How does an antibody grip a surface where greasy side chains lie among charges and exposed backbone? This site on a bacterial asparaginase combines a helix with a neighbouring strand and loop, and covering it means displacing water from polar groups that may then need new partners.

The target's sequence is: MRRIILITTGGTIEKTYDESTGELANRHSIVRKMLGRLRLEDTEVSILELMHKDSLLLTPFDRAKVVDVVRTFGAEDTAGETTGIVVLHGTDTLHETGELLFSSIPSPQLPIVLTGALRPYEMKKSDALQNLTEAIFAAGLLSPGVYCVAHGRVLPFPGVVKDRARGTFVRS

We begin with this antibody Fv: VH: QVQLQESGPELVKPGASVKISCKASGYTIMYDYSSWVKQSNGKSLEWIGIILPGSGKTNYNQKFKGKATLTVDQASSTAYMQLNSLTSEDSAVYYCVREDFTEGFKFYWGQGTTLTVSS VL: DIVLTQSPSSIYASLGERVTLTCKASQDINGYLNWFQQKPGKSPKTLIYRADNLDDGVPSRFSGGGSGQDYSLTISSLEFEDIGIYYCLQDEDVPWTFGGGTRLEIK

A model of the two together, with the target as the first chain:
């Protein structure tokens, strides 16, 4: 049994289409809806709602909160059953959180995978379901480390940045 | 069951410092964000600040910067708050509050520490 | 700072009556709203965390709800032990802020 912790922090991957009317109040239901479309044999996904922020508004303190939770489930829980960790994150500053995870957890006991989306799930040609699916799968297979997984690629930290012209992540 | 045990009541002179402790039993402090709250006159609740267990990073309410210092001791599962340059305005009940990562950020309150600053 | 406005400021109700308290935030707090009960001379006791999750040992007559800026706490059938002051607290962003409280009394 693979046991994946899915930590949510906000970003487009977690938004519903009708956000302006106040229906966003049930945002983890869109993540659960996406998970409900997936057939994941021998896999248990536990959602941990850490924060709900635009990645451009994340402070160093907010990123430190992510690091502390990930350490608890990845670096410091030697008796735990967690297979891997996925962090849902806004794409604009995802690399800042990834670099902090990499520098703060030099010997992780499991894969730590960050992902996000450019388009919300409800939008045509959305990358949300693709990136969520790839991240969960990768978190069950990758060797211990910190990664960005999106758009069909696995990019290990350090050195991951967003290429805004291409609308994706690259290694620098 | 998680239990938070704060240090007992304090009676101190103006200008002194005090260090209040909050010990967790039944689990390690590494599962918590630790916050502190001041309650004045049995009514007014104010958040003082928060400390992260792994990094030791803090965030303070601006009103309490310079007044309060938060620390944690992982080995003893104990969070601490030091209050400096005490005045009668600091007389209040102080609560530790912990958010447990493993329980969906469930809140736990200490029993409170009564601080009396008296000339 | 996010302002929490609780209403009503006090409630005087009969045993068995349904009671609803409200907490309105000055901005969207995304369900990061918690409810506590405090009896005179006692420490706060968590009732509800993250808008609608009932804490361990809290009677099932308590429930939380709401989203965005508007949250509520409901007691489906009031009992003597429910006397006290009820506070809401947001932890969406720092500084944490509290509502002014709702005092609940029984006829």

Numbering runs sequentially along each chain, without an antibody numbering scheme. All structures and binding effects here are computed, not measured. Each mutant is compared with the template, the best design so far.

## Light-chain Glu92 to Gln

Light-chain Glu92, in CDR-L3, only grazes the target's His52 and Lys53. The predicted effect of mutating it to Gln is that binding gets stronger.

Gln92 hydrogen-bonds to the backbone of target His52, plausibly because an amide can donate a hydrogen bond where a carboxylate cannot. This mutant becomes the template.

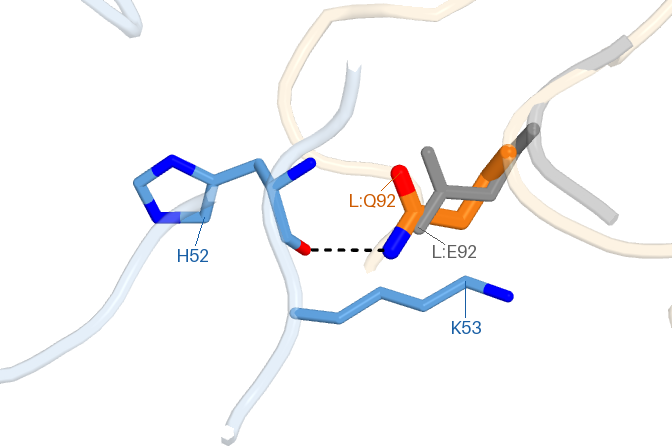
Light-chain Glu92 (gray) to Gln (orange), beside target His52 and Lys53 (blue). The close-ups each come from a single predicted structure, whose polar contacts are dashed; the text follows the consensus of the predictions, so the two can differ.

## Heavy-chain Met30 to Thr, light-chain Tyr32 to Ile

Heavy-chain Met30 hydrogen-bonds through its backbone to target Thr72. Light-chain Tyr32 covers target Leu50, Met51 and His52, bonding to the backbone of the latter two. For this pair, predicted binding worsens.

Thr30 has no lasting contact, and Ile32 loses Leu50 and the hydrogen bonds. Despite gains elsewhere, a short branched side chain may replace a broad ring poorly, though either mutation could be responsible. The template stays.

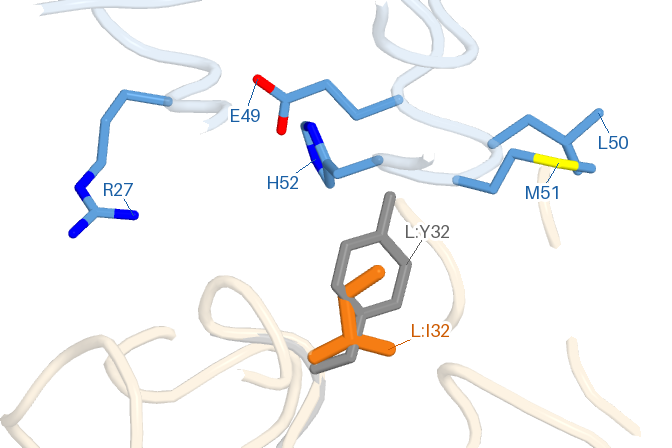
Light-chain Tyr32 to Ile, with target Leu50, Met51 and His52.

## Heavy-chain Gly104 to Pro

Heavy-chain Gly104, in CDR-H3, has no persistent target contact. The computed binding call for proline here is a loss.

Pro104 merely brushes target Glu49, but the antibody shifts. Heavy-chain Tyr33 loses its packing against target Leu50 and its bond to the Lys65 backbone, while heavy-chain Met30 finds new partners. Perhaps the loop needs glycine's flexibility. We keep Gly104.

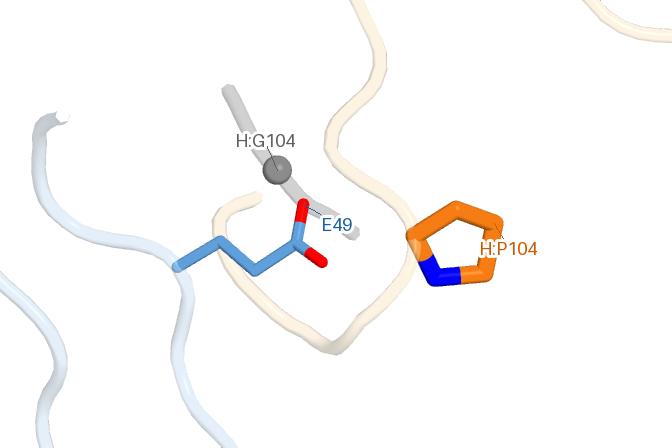
Heavy-chain Gly104 to Pro near target Glu49, with the old binder overlaid on the new pose.

## Heavy-chain Gly54 to Leu, light-chain Asn30 to His

Heavy-chain Gly54, in CDR-H2, bonds through its backbone to target Asp68. Light-chain Asn30 rests against target His52 and bonds to its backbone. This mutant is predicted to bind more tightly.

Leu54 keeps the backbone bond and adds packing against Asp68 and Arg71, while His30 retains only the packing. Heavy-chain Ser55 gains a backbone bond to Asp68, and heavy-chain Met30 loses its bond to Thr72. Fuller coverage of the helix may explain the gain, but we cannot separate the mutations. Both enter the template.

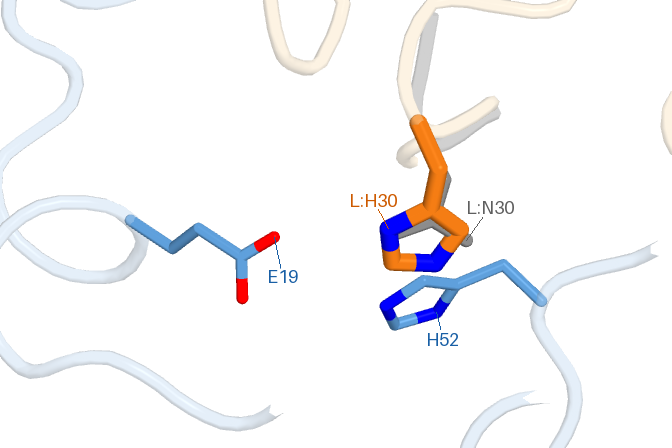
Light-chain Asn30 to His, with target Glu19 and His52.

## Heavy-chain Thr102 to Phe

Heavy-chain Thr102, in CDR-H3, leans on target Phe73. Binding-wise, the Phe mutant is predicted to be impaired.

Phe102 touches the same residue, so the contacts don't explain the loss; the ring may simply be too bulky. Threonine stays.

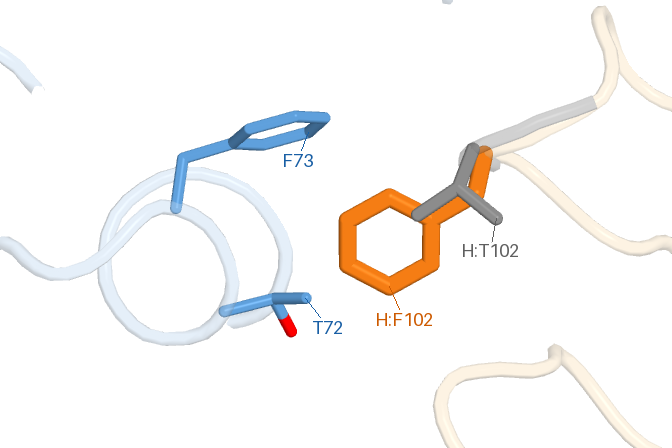
Heavy-chain Thr102 to Phe, with target Thr72 and Phe73.

## Heavy-chain Tyr33 to Phe, light-chain Tyr32 to Trp

Heavy-chain Tyr33 sits against target Leu50, Lys65 and Val69, bonding to the Lys65 backbone. Light-chain Tyr32 covers target Leu50 and Met51 and bonds to the Glu49 and Met51 backbone. Modelled binding by this mutant surpasses the template's.

Those hydrogen bonds disappear, yet Phe33 keeps its packing and Trp32 still meets Leu50. Light-chain Arg50 trades a bond to target Glu49's backbone for a salt bridge with that residue. Shedding a hydroxyl in greasy surroundings may help, as may the charge pair, though neither mutation is tested alone. Both are carried forward.

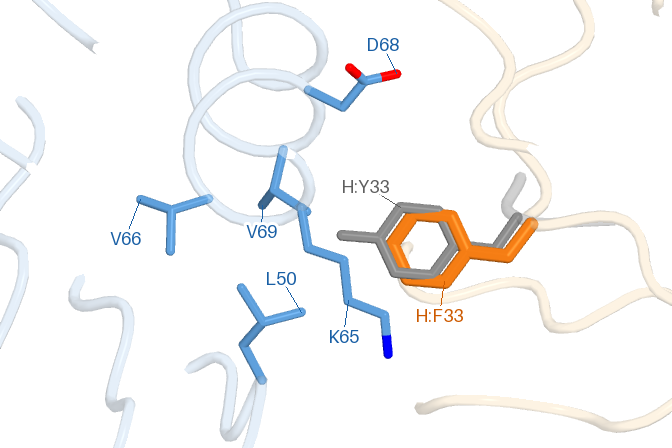
Heavy-chain Tyr33 to Phe, with target Leu50, Lys65 and Val69.

## Heavy-chain Tyr31 to Met

Heavy-chain Tyr31, in CDR-H1, lies against target Thr72. The expected effect of methionine is that binding gets neither stronger nor weaker.

Met31 hardly reaches Thr72, suggesting that this contact contributes little. The template is unchanged.

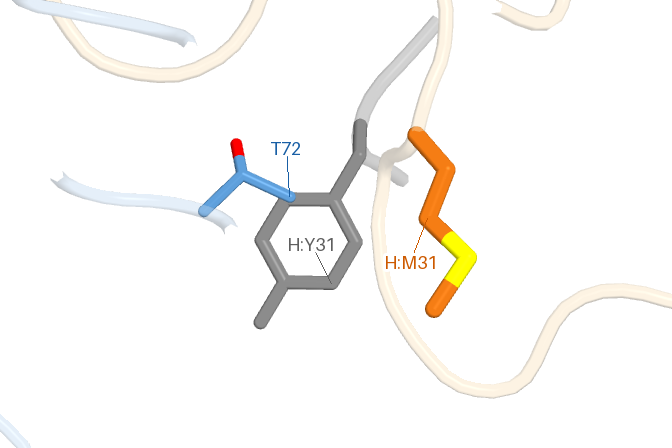
Heavy-chain Tyr31 to Met, beside target Thr72.

## Heavy-chain Leu54 to Phe

Heavy-chain Leu54 touches target Arg71 and bonds through its backbone to Asp68. With phenylalanine here, predicted binding holds.

Phe54 preserves both interactions and spreads onto Asp68 and Thr72, while light-chain Asp93 comes near the like-charged target Asp62. The added packing may be offset, or just worth little. We keep leucine.

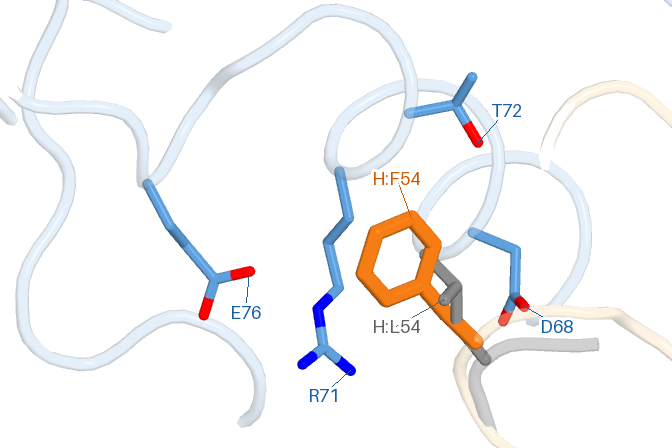
Heavy-chain Leu54 to Phe, with target Asp68, Arg71 and Thr72.

## Heavy-chain Phe101 to Tyr

Heavy-chain Phe101, in CDR-H3, covers target Val69, Thr72 and Phe73. The computed binding call for tyrosine is no change.

Tyr101 keeps that packing and hydrogen-bonds to Thr72. The bond perhaps only repays the cost of taking the hydroxyl out of water. Phe101 remains.

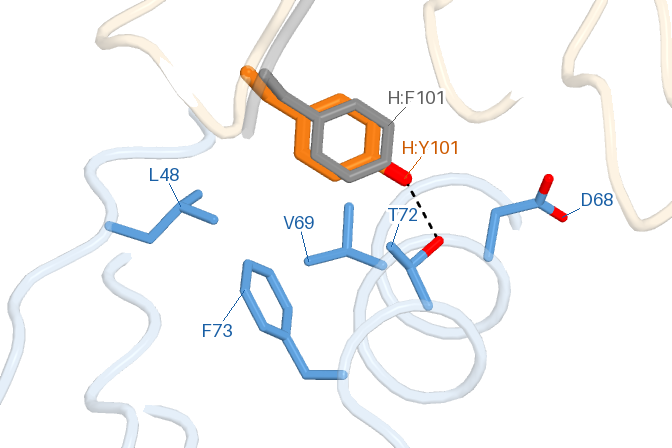
Heavy-chain Phe101 to Tyr, with target Val69, Thr72 and Phe73.

## Heavy-chain Pro53 to Leu and Ser55 to Ala

In CDR-H2, heavy-chain Pro53 skims target Asp68, while Ser55 bonds to it through both backbone and side chain. This mutant is predicted to bind more loosely.

Leu53 still only skims Asp68, Ala55 keeps just the backbone bond, and heavy-chain Phe33 loses target Val69. Depriving the carboxylate of a hydroxyl partner is a plausible cause, but so is losing proline's restraint on the loop. Neither mutation is kept.

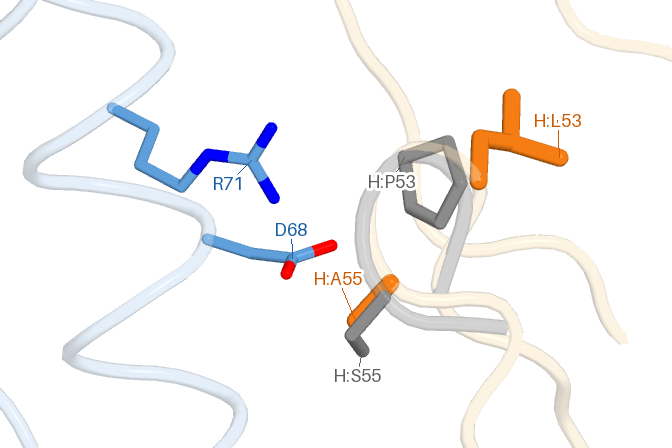
Heavy-chain Ser55 to Ala and Pro53 to Leu, with target Asp68 and Arg71.

## Heavy-chain Tyr31 to Phe, light-chain Trp32 to Tyr

Heavy-chain Tyr31 contacts target Thr72, and light-chain Trp32 contacts target Leu50. In predicted binding, this mutant is essentially unchanged.

Phe31 still meets Thr72. Tyr32 regains its bonds to the target backbone and its wider packing, but light-chain Arg50 gives up the Glu49 salt bridge for a backbone bond. The two arrangements seem comparable, hinting that the earlier gain owes more to heavy-chain Phe33. The template stands.

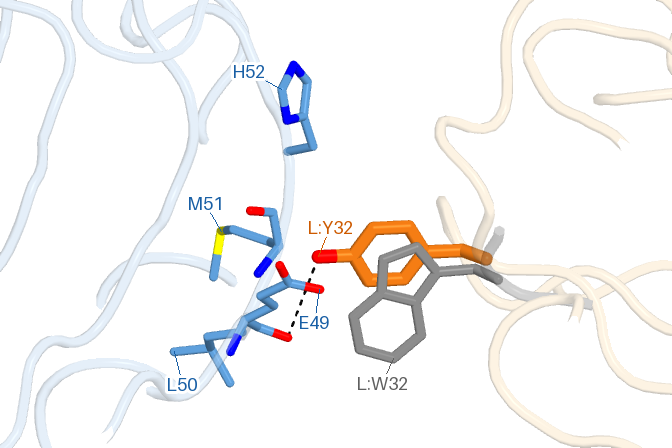
Light-chain Trp32 to Tyr, with target Glu49, Leu50, Met51 and His52.

## Heavy-chain Leu54 to Phe, light-chain Asp28 to Ser

Heavy-chain Leu54 engages target Asp68 and Arg71, whereas light-chain Asp28, in CDR-L1, has no stable target partner. Modelled binding by this mutant resembles the template's.

Phe54 again extends to Thr72, and Ser28 finds no partner either. The larger ring apparently offers no advantage, and we adopt neither mutation.

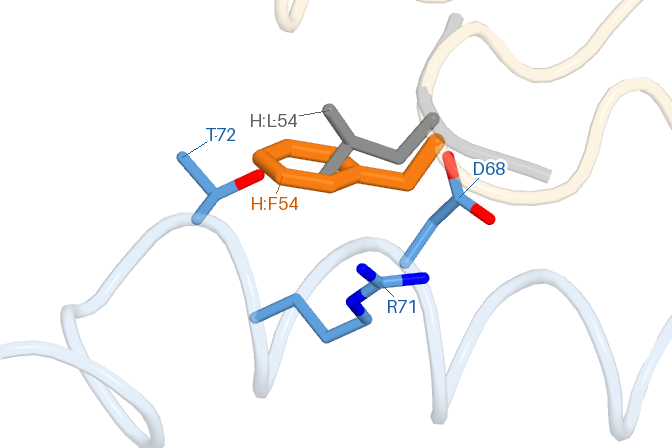
Heavy-chain Leu54 to Phe, beside target Asp68, Arg71 and Thr72.

## Heavy-chain Leu54 to Ile and Phe101 to Val

Both heavy-chain residues face the target helix, Leu54 at Asp68 and Arg71, and Phe101 at Val69, Thr72 and Phe73. The expected effect of these mutations is neither stronger nor weaker binding.

Ile54 keeps leucine's contacts and adds Thr72. Val101 keeps Val69 but exchanges Thr72 and Phe73 for target Leu48. Hydrophobic coverage can apparently be redistributed here. The template stays.

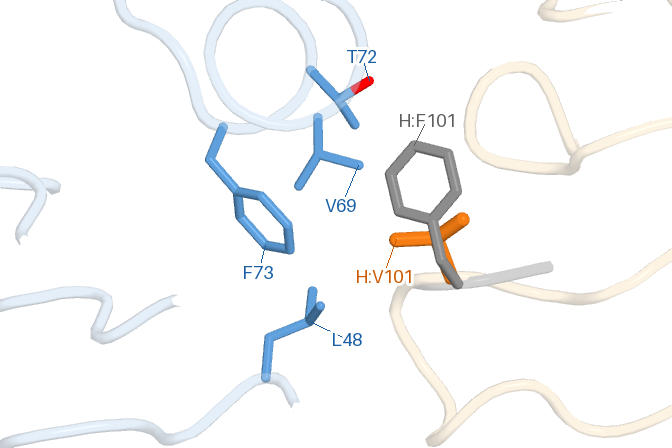
Heavy-chain Phe101 to Val, with target Leu48, Val69, Thr72 and Phe73.

## Heavy-chain Tyr31 to Glu and Phe101 to Ile

Heavy-chain Tyr31 and Phe101 share target Thr72, with Phe101 also covering Val69 and Phe73. For this pair of mutations, computed binding holds.

Glu31 and Ile101 maintain those contacts, and light-chain Trp32 and Arg50 add interactions with target Glu49. Position 101 seems not to require an aromatic ring. Neither mutation is carried forward.

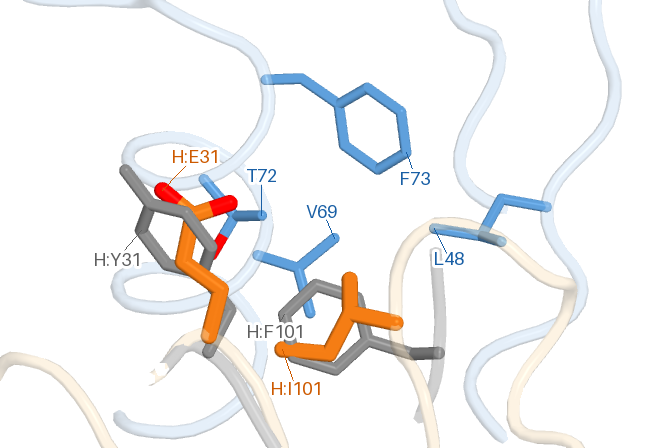
Heavy-chain Phe101 to Ile and Tyr31 to Glu, with target Val69, Thr72 and Phe73.

## Heavy-chain Tyr31 to Glu and Lys57 to Ser

Heavy-chain Tyr31 rests on target Thr72, and heavy-chain Lys57, in CDR-H2, on target Ala64. The predicted binding call is no change.

Glu31 now only grazes Thr72, and Ser57 touches target Phe61 instead of Ala64. Both positions appear tolerant of changes in size and charge. We retain the template.

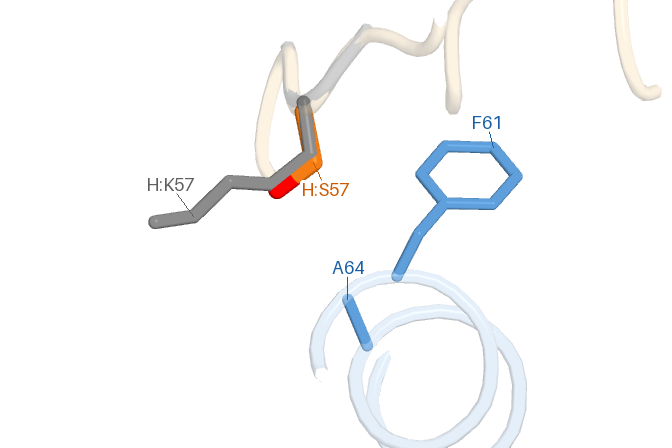
Heavy-chain Lys57 to Ser, with target Phe61 and Ala64.

## What this target wants

The best design overall is: VH: QVQLQESGPELVKPGASVKISCKASGYTIMYDFSSWVKQSNGKSLEWIGIILPLSGKTNYNQKFKGKATLTVDQASSTAYMQLNSLTSEDSAVYYCVREDFTEGFKFYWGQGTTLTVSS VL: DIVLTQSPSSIYASLGERVTLTCKASQDIHGWLNWFQQKPGKSPKTLIYRADNLDDGVPSRFSGGGSGQDYSLTISSLEFEDIGIYYCLQDQDVPWTFGGGTRLEIK

It carries heavy-chain Tyr33 to Phe and Gly54 to Leu, with light-chain Asn30 to His, Tyr32 to Trp and Glu92 to Gln. Its predicted binding is far better than the starting design's, and its interface is modelled with confidence.

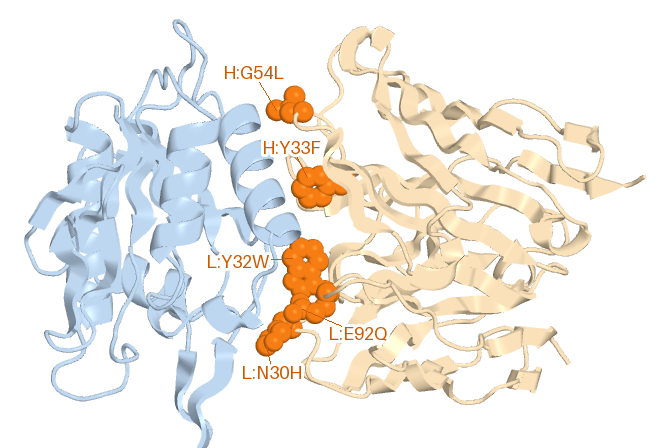
The final complex, with the target pale blue, the binder pale orange and side chains that differ from the start as orange spheres.

The predictions favor hydrophobic cover over target Leu50 and Val69: phenylalanine at heavy-chain 33, an aromatic ring at light-chain 32, and an aromatic or aliphatic side chain at heavy-chain 101. Heavy-chain Ile50, Leu52 and Asn59 cover target Phe61, and heavy-chain Phe105 meets target Leu50, though these go untested.

Around that core, they favor matched polar partners: light-chain Gln92 for the target's His52 backbone, the only gain traced to a single mutation, and probably heavy-chain Ser55 for target Asp68. Light-chain Arg50 and Asp93 form salt bridges with target Glu49 and Lys53. At heavy-chain 54, leucine appears to be enough, while heavy-chain 31 accepts varied chemistry.

The predictions argue against proline at heavy-chain 104 and phenylalanine at heavy-chain 102. Less certainly, since the mutations come in pairs, they discourage removing the ring at light-chain 32 or replacing heavy-chain Pro53 and Ser55.